Designing a minibinder against a Mycoplasmatota phosphoesterase

A phenylalanine on a strand of the target, a phosphoesterase from Mycoplasmatota, sits among hydrophobic side chains of the 74-residue starting minibinder. Nearby, the binder's fourth strand pairs with a target strand. All structures and effects on binding described here are computed, not measured.

Target: MTTFIILSDNHGDLQVISDILSSEKYDIAIHLGDYLCESSFMKKHFDFYVAGNNDFDFNAKESYELEIEGLRISLQHGHLIGSYEQLEDVNFMFNYANKYKIDILMFGHTHTPLLFTNKSVTLINPGSTSLPRFGSKSGYVLLTLNEKMIVNLERKTLVRR

Starting binder: MDVAERLAARFRAFLRSSGLPGSVEVSKAPLDDGRTVYHVVFIDEDGEPTFNLDVYTDPDGEVETWRLSNVRLN

Predicted complex (target, then binder):
């Protein structure tokens, strides 16, 4: 059983990252890009992180493909997948994930949360910890997997953000 | 429009814009701590429930947590 904490798009707000990570229990910490800080901070706090379109960290990866709990998990910021409109189009994202045989697609970029599954593909966008858009609230995601079961997939809202 | 109606409208619009078939039903239950949980149930075109999304709001109706649980993946 594996618990992930998933953050994205803090846009240089390092205190929010520290506050979130200290307040939760997890096995794996993931950041989906647009962190706008030194890679040393990201390497200290996250097991996996990807560069977003505003990160000029040329040594960071733009994607990860992981196999955990029998599932293929893809980590991408999203800017290389499609437009903002396409990233909000669930059918587009399901087709993308199916093409690359992805079971769980984690992405950011839109600053708007998305949690959805058709049981073959699960889409996870935590939204922004710091600069939410379109009336959404600042937040992050907790995901617990056990074998091929989503035990819990939860988007938590920050009180002040 | 109350919170349940706003959630139902939002997720129905999401299905339409995504080209996904089916429907959404929303019910609510008060919690002892002053929060409310809204059970958002997605129903496929055969009338079968596919999964639940639970939305927790504070007493002012602001969303605190979204939650899926116990979903078996293919």
């Amino acid at each position: 059983m594996t618990t992930f904490i998933i953050l994205s798009d803090n846009h240089g707000d390092l205190q929010v990252i520290s506050d979130i990570l200290s307040s939760e229990k997890y096995d794996i910490a993931i950041h989906l890009g647009d962190y706008l800080c030194e890679s040393s901070f990201m390497k200290k706090h996250f097991d996996f992180y990807v560069a977003g379109n505003n990160d000029f960290d040329f040594n960071a990866k733009e994607s990860y493909e992981l196999e955990i709990e029998g599932l293929r998990i893809s980590l991408q910021h999203g800017h290389l997948i499609g437009s903002y409109e396409q990233l909000e189009d669930v059918n587009f994202m399901f087709n993308y994930a199916n093409k690359y045989k992805i079971d769980i697609l984690m992405f950011g970029h839109t600053h708007t949360p998305l949690l959805f599954t058709n049981k073959s593909v699960t889409l996870i966008n935590p939204g922004s910890t710091s600069l939410p858009r379109f009336g959404s609230k600042s937040g992050y995601v907790l995901l617990t997997l056990n074998e091929k079961m989503i035990v819990n997939l939860e988007r938590k809202t920050l009180v002040r953000r | 429009m109350d919170v349940a109606e706003r959630l139902a409208a939002r997720f129905r619009a999401f299905l339409r814009s995504s080209g996904l078939p089916g429907s959404v039903e929303v019910s609510k239950a008060p919690l002892d701590d002053g929060r409310t949980v809204y059970h958002v149930v997605f129903i496929d075109e055969d009338g079968e429930p596919t999964f639940n999304l639970d939305v927790y709001t504070d007493p002012d109706g602001e969303v605190e947590t979204w939650r899926l649980s116990n979903v078996r993946l293919n």

1. Q: Does F51E/L73F help or harm binding? A: It harms predicted binding, so the start remains the running best. Binder Phe51, on the third strand, lies against target Phe116 and Thr117, while loop residue Leu73 meets target Leu71, Lys119, Lys148 and Ile150. The mutant cannot be placed reliably. Buried charge or added bulk could be responsible, but the mutations are not separated.

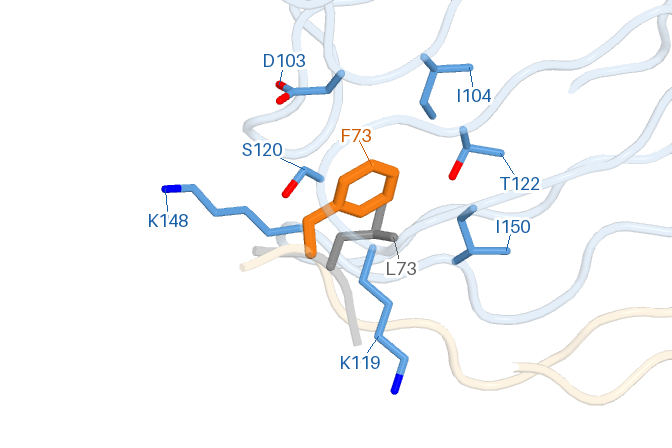
L73F, old side chain gray and new orange, with target residues including Ile104, Lys119 and Ile150 in blue. Each close-up shows one of several predicted models, with close polar atoms joined by dashes; the text follows the consensus of the predictions, so the two can differ.

2. Q: True or false: E64Q weakens predicted binding. A: True, greatly, and it is dropped. Binder Glu64, on the fourth strand, pairs with target Thr157 through the backbone. Glutamine could do the same, so that contact does not explain why the mutant's docking becomes uncertain.

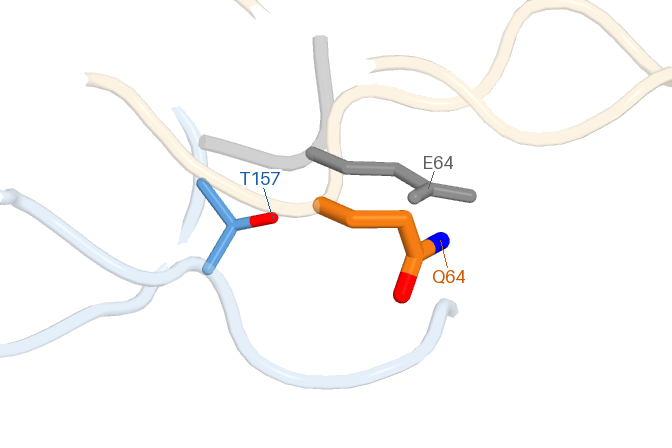
E64Q beside target Thr157.

3. Q: Would R67Y make binding worse or better? A: Far worse, as modelled, so arginine stays. On the fourth strand, binder Arg67 hydrogen-bonds to target Asn152 and rests against Glu154. With tyrosine no dependable binding arrangement emerges, perhaps because a rigid ring fits less well than a flexible polar chain.

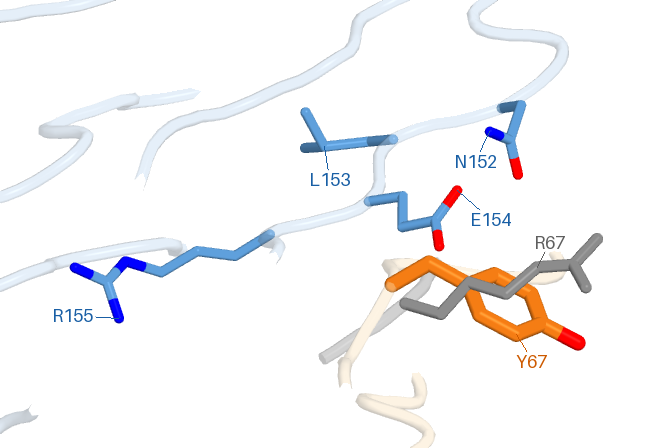
R67Y with target Asn152 through Arg155.

4. Q: What is the impact of W66E on binding strength? A: Predicted strength increases sharply, making this mutant the running best. Binder Trp66, on the fourth strand, leans on target Pro113. Glutamate gives that up but keeps the backbone bond to target Arg155, while binder Asn74 loses its bond to target Ser120. A smaller, negative side chain may suit the arginine's surroundings, though no salt bridge appears.

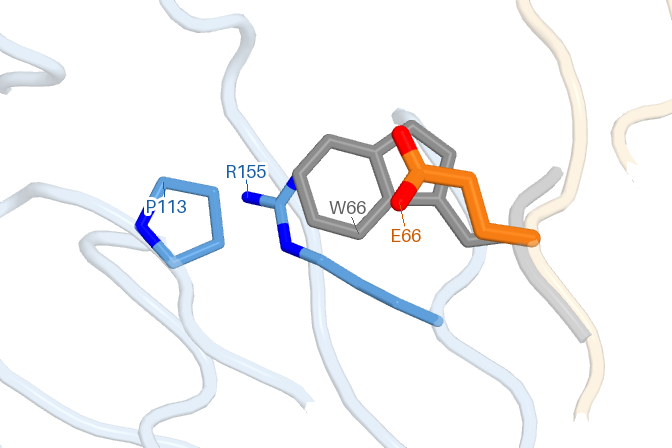
W66E with target Pro113 and Arg155.

5. Q: Should L53I/E64L go into an affinity-maturation round? A: Yes; it is expected to boost binding and becomes the running best. On the binder's third strand, Ile53 grazes target Leu115, where leucine has no consistent contact. Binder Leu64 keeps the backbone pairing with target Thr157 but loses a further hydrogen bond to it. These small changes do not reveal which mutation matters.

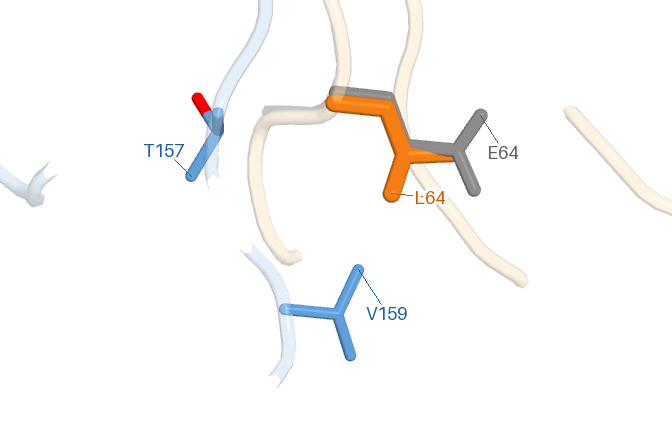
E64L with target Thr157 and Val159.

6. Q: Evaluate T65W: better binder, worse binder, or equivalent? A: A much worse binder in the prediction, so it is discarded. Binder Thr65 sits against target Glu154 within the strand pairing. The mutant has no trustworthy placement, suggesting that tryptophan is too large here.

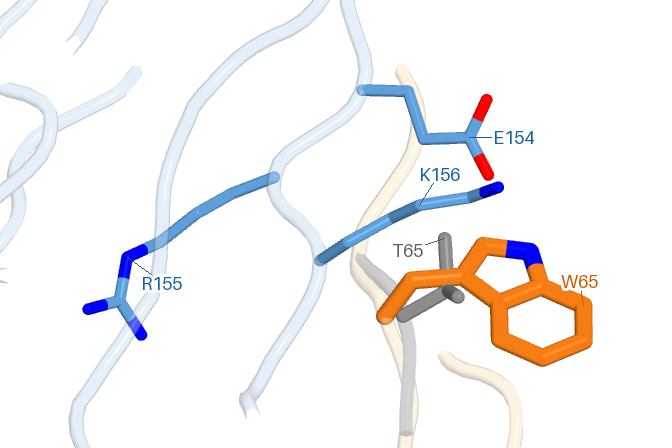
T65W with target Glu154, Arg155 and Lys156.

7. Q: Does E66W help or harm binding? A: It harms computed binding badly, and glutamate stays. The backbone bond to target Arg155 persists, and binder Thr65, Val71 and Asn74 gain contacts with target Arg155, Lys119 and Ser120, respectively. Those gains do not explain the decline, but this reversal confirms the preference for glutamate over tryptophan.

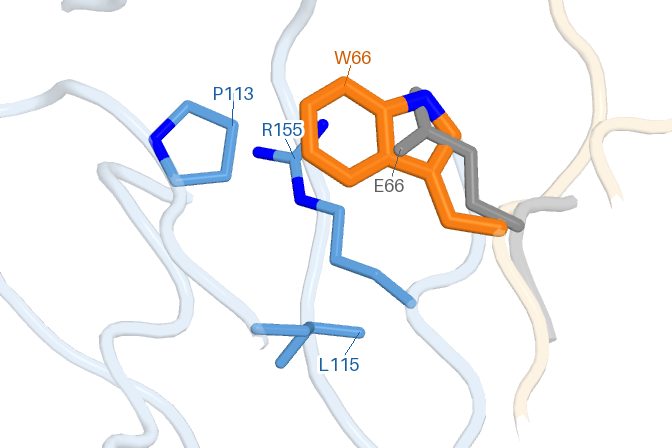
E66W with target Pro113, Leu115 and Arg155.

8. Q: True or false: F14M weakens predicted binding. A: False; predicted binding strengthens, giving a new running best. On the binder's first helix, Phe14 contacts target Val90, Leu114 and Phe116, and methionine retains all but Leu114. Binder Leu20 trades target Phe116 for Asn91, while binder Ser18 and Thr50 gain hydrogen bonds to target Val90 and Lys119, respectively. A flexible hydrophobic chain may let the helix settle more comfortably.

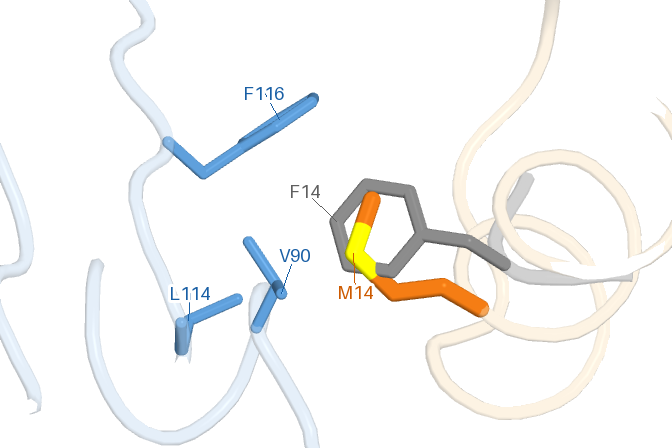
F14M with target Val90, Leu114 and Phe116.

9. Q: Would T65D make binding worse or better? A: Worse, by prediction, so threonine stays. Aspartate still touches target Glu154 but brings negative charges together. Binder Arg67 gains a salt bridge to that glutamate, yet binder Asn70 loses its backbone bond to target Val151. Repulsion and looser strand pairing plausibly outweigh the gain.

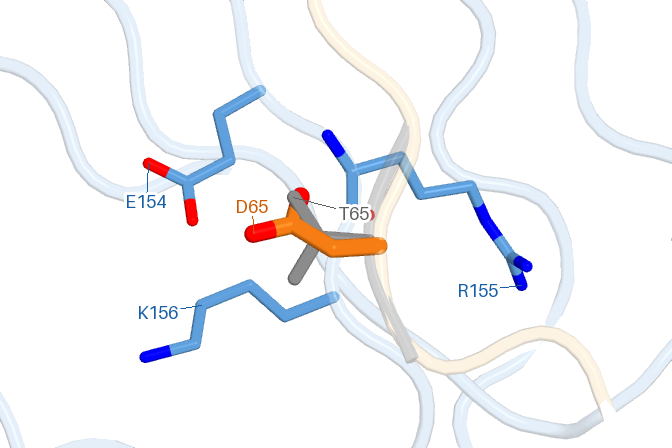
T65D with target Glu154, Arg155 and Lys156.

10. Q: How does E62Q affect binding strength? A: Modelled strength is essentially unaffected, and the running best stands. The salt bridge from binder loop residue Glu62 to target Lys137 becomes a hydrogen bond, so a neutral polar partner appears sufficient.

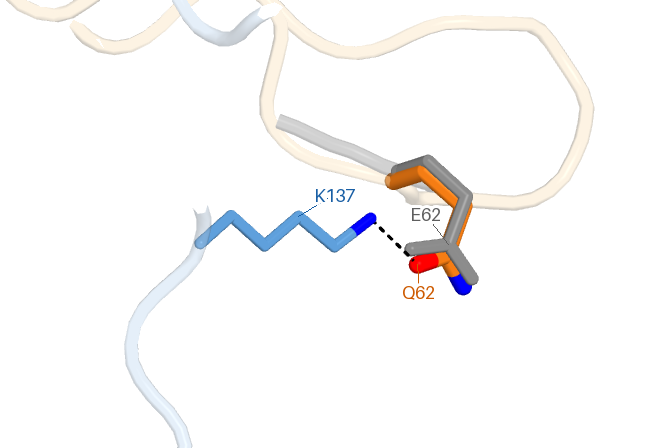
E62Q beside target Lys137.

11. Q: Should S18F/E62R go into an affinity-maturation round? A: No; it is predicted to undermine binding severely. On the binder's first helix, Phe18 reaches target Leu114 but loses serine's hydrogen bond to the Val90 backbone. Binder Arg62, now positive, loses its hold on target Lys137. Binder Met14 and Phe42 also part from target Val90 and Phe116, respectively. Crowding, repulsion or both may be at work.

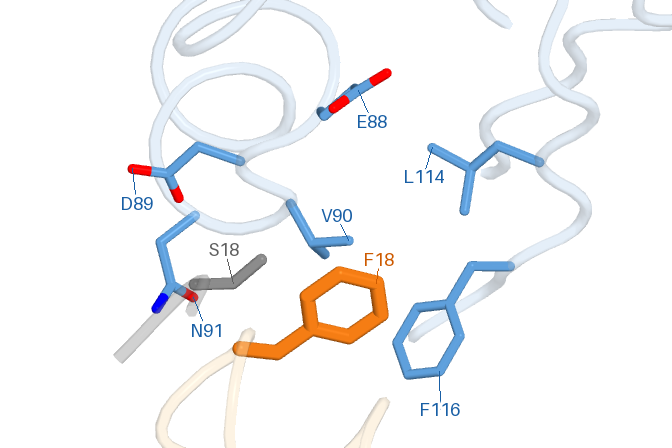
S18F with target residues including Asp89, Val90, Asn91 and Leu114.

12. Q: Evaluate L68I: better binder, worse binder, or equivalent? A: A better binder, as computed, and the new running best. This fourth-strand position touches target Leu115 and Leu153 before and after, keeping its backbone bond to Leu153. Binder Val71 gains contact with target Lys119. Isoleucine branches close to the backbone and favors strands, which may steady the pairing.

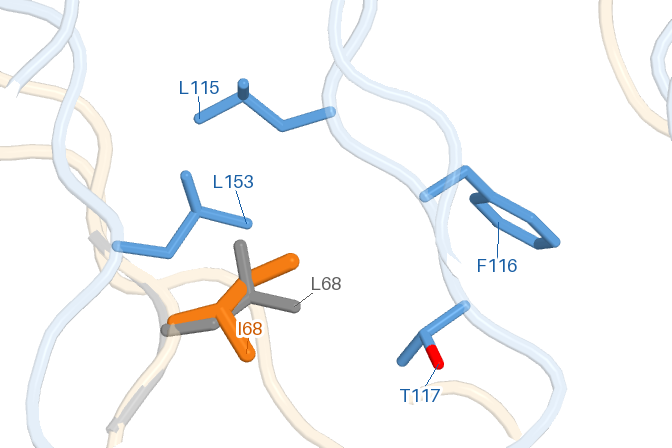
L68I with target Leu115, Phe116, Thr117 and Leu153.

13. Q: Does V63I help or harm binding? A: Neither, really, in the prediction, so valine stays. Either residue in this binder loop bonds to target Thr157 through its own backbone, and the extra carbon apparently adds little.

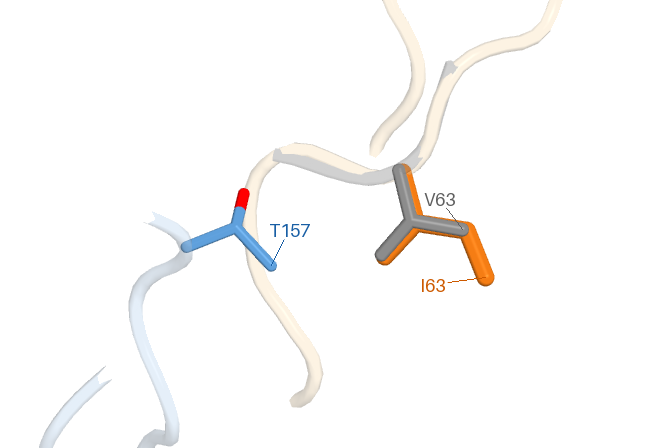
V63I beside target Thr157.

14. Q: True or false: R67Q weakens predicted binding. A: False; predicted binding barely shifts, and arginine is retained. Glutamine loses the packing against target Asn152 but preserves the hydrogen bond to it and the contact with Glu154. Given the tyrosine result, a flexible polar chain seems to matter more than positive charge.

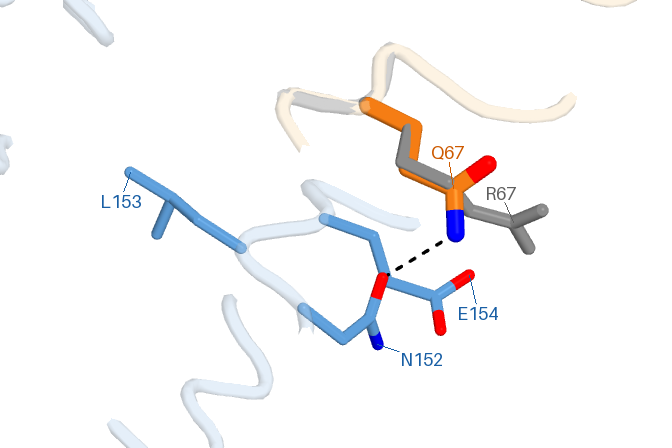
R67Q with target Asn152, Leu153 and Glu154.

15. Q: Would E66H make binding worse or better? A: Worse, as modelled, leaving the running best unchanged. Histidine keeps the backbone bond to target Arg155 and adds packing against it and Leu115, while binder Arg67 loses packing against target Asn152. As with tryptophan, a ring seems less suitable than glutamate despite touching more of the target.

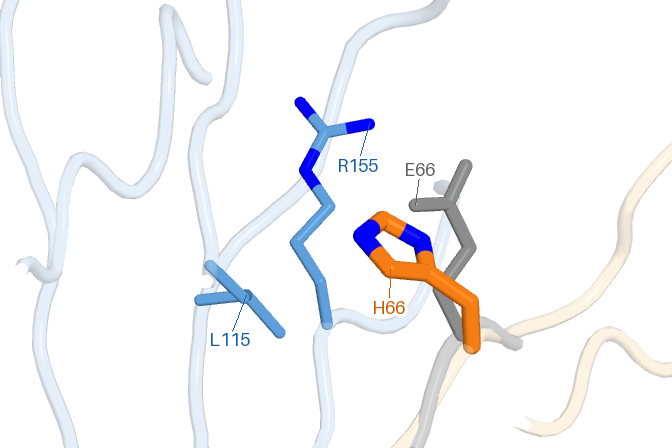
E66H with target Leu115 and Arg155.

16. Q: What is the impact of L64E on binding strength? A: Computed strength is about the same, so leucine stays. Backbone pairing with target Thr157 holds, and the additional hydrogen bond returns. This suggests that L53I supplies the gain in mutant 5, although the binder has since changed elsewhere.

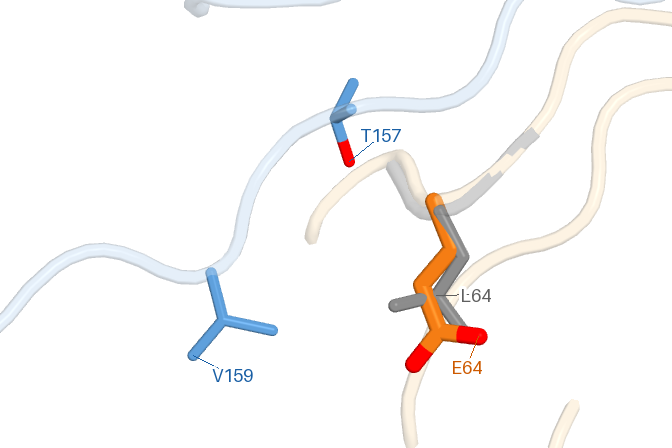
L64E with target Thr157 and Val159.

17. Q: Should L15W/T65D go into an affinity-maturation round? A: No; it is expected to weaken binding greatly. On the binder's first helix, Trp15 turns a glancing contact with target Phe116 into fuller packing, but binder Met14, Ser18 and Leu20 lose interactions with target Val90. Binder Asp65 puts its charge near target Glu154 and loses threonine's packing there. T65D is already unfavorable alone, and tryptophan may compound this by displacing the helix.

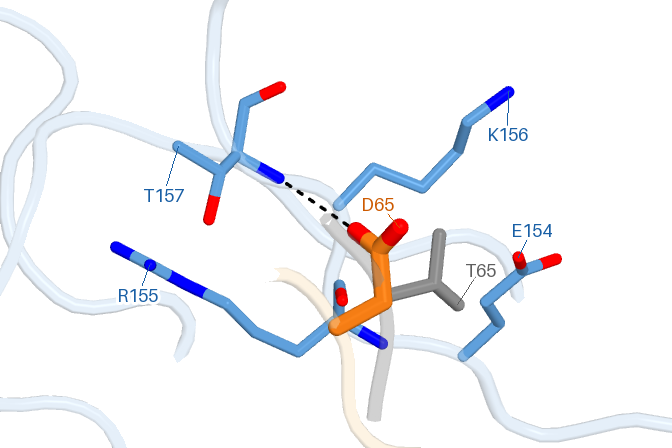
T65D with target Glu154 through Thr157.

The overall best is mutant 12, carrying F14M/L53I/E64L/W66E/L68I. It has a confidently modelled interface and is predicted to bind far better than the start.

Final binder: MDVAERLAARFRAMLRSSGLPGSVEVSKAPLDDGRTVYHVVFIDEDGEPTFNIDVYTDPDGEVLTERISNVRLN

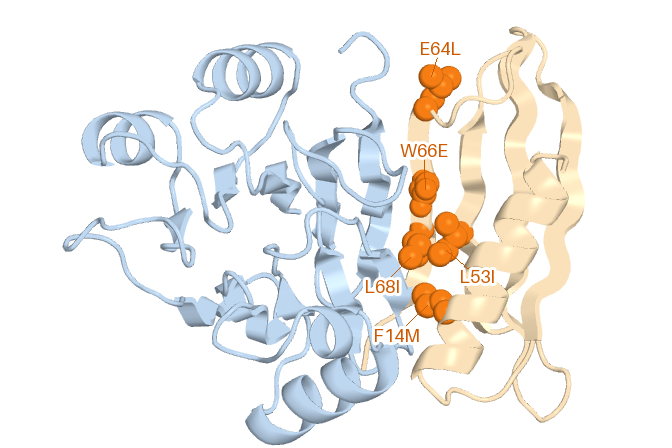
The final complex, target pale blue and binder pale orange, with side chains that differ from the start as orange spheres.

The predictions favor a binder whose residues 64 to 73 pair, backbone to backbone, along target Lys148 to Thr157. In this binder segment they prefer threonine at 65, glutamate at 66, a flexible hydrogen-bonding chain at 67, and isoleucine at 68, facing target Leu115 and Leu153. Binder position 64 accepts leucine or glutamate, though glutamine fares badly for unclear reasons, and 62 accepts glutamate or glutamine opposite target Lys137.

Around target Val90 and Phe116, the favored binder has flexible Met14 and small Ser18, retains hydrophobic Leu20, Phe42 and Phe51, and probably benefits from Ile53. The predictions discourage rings at binder positions 65 to 67, negative charge at 65, and combinations that enlarge the helix side chains while loosening contact with target Val90.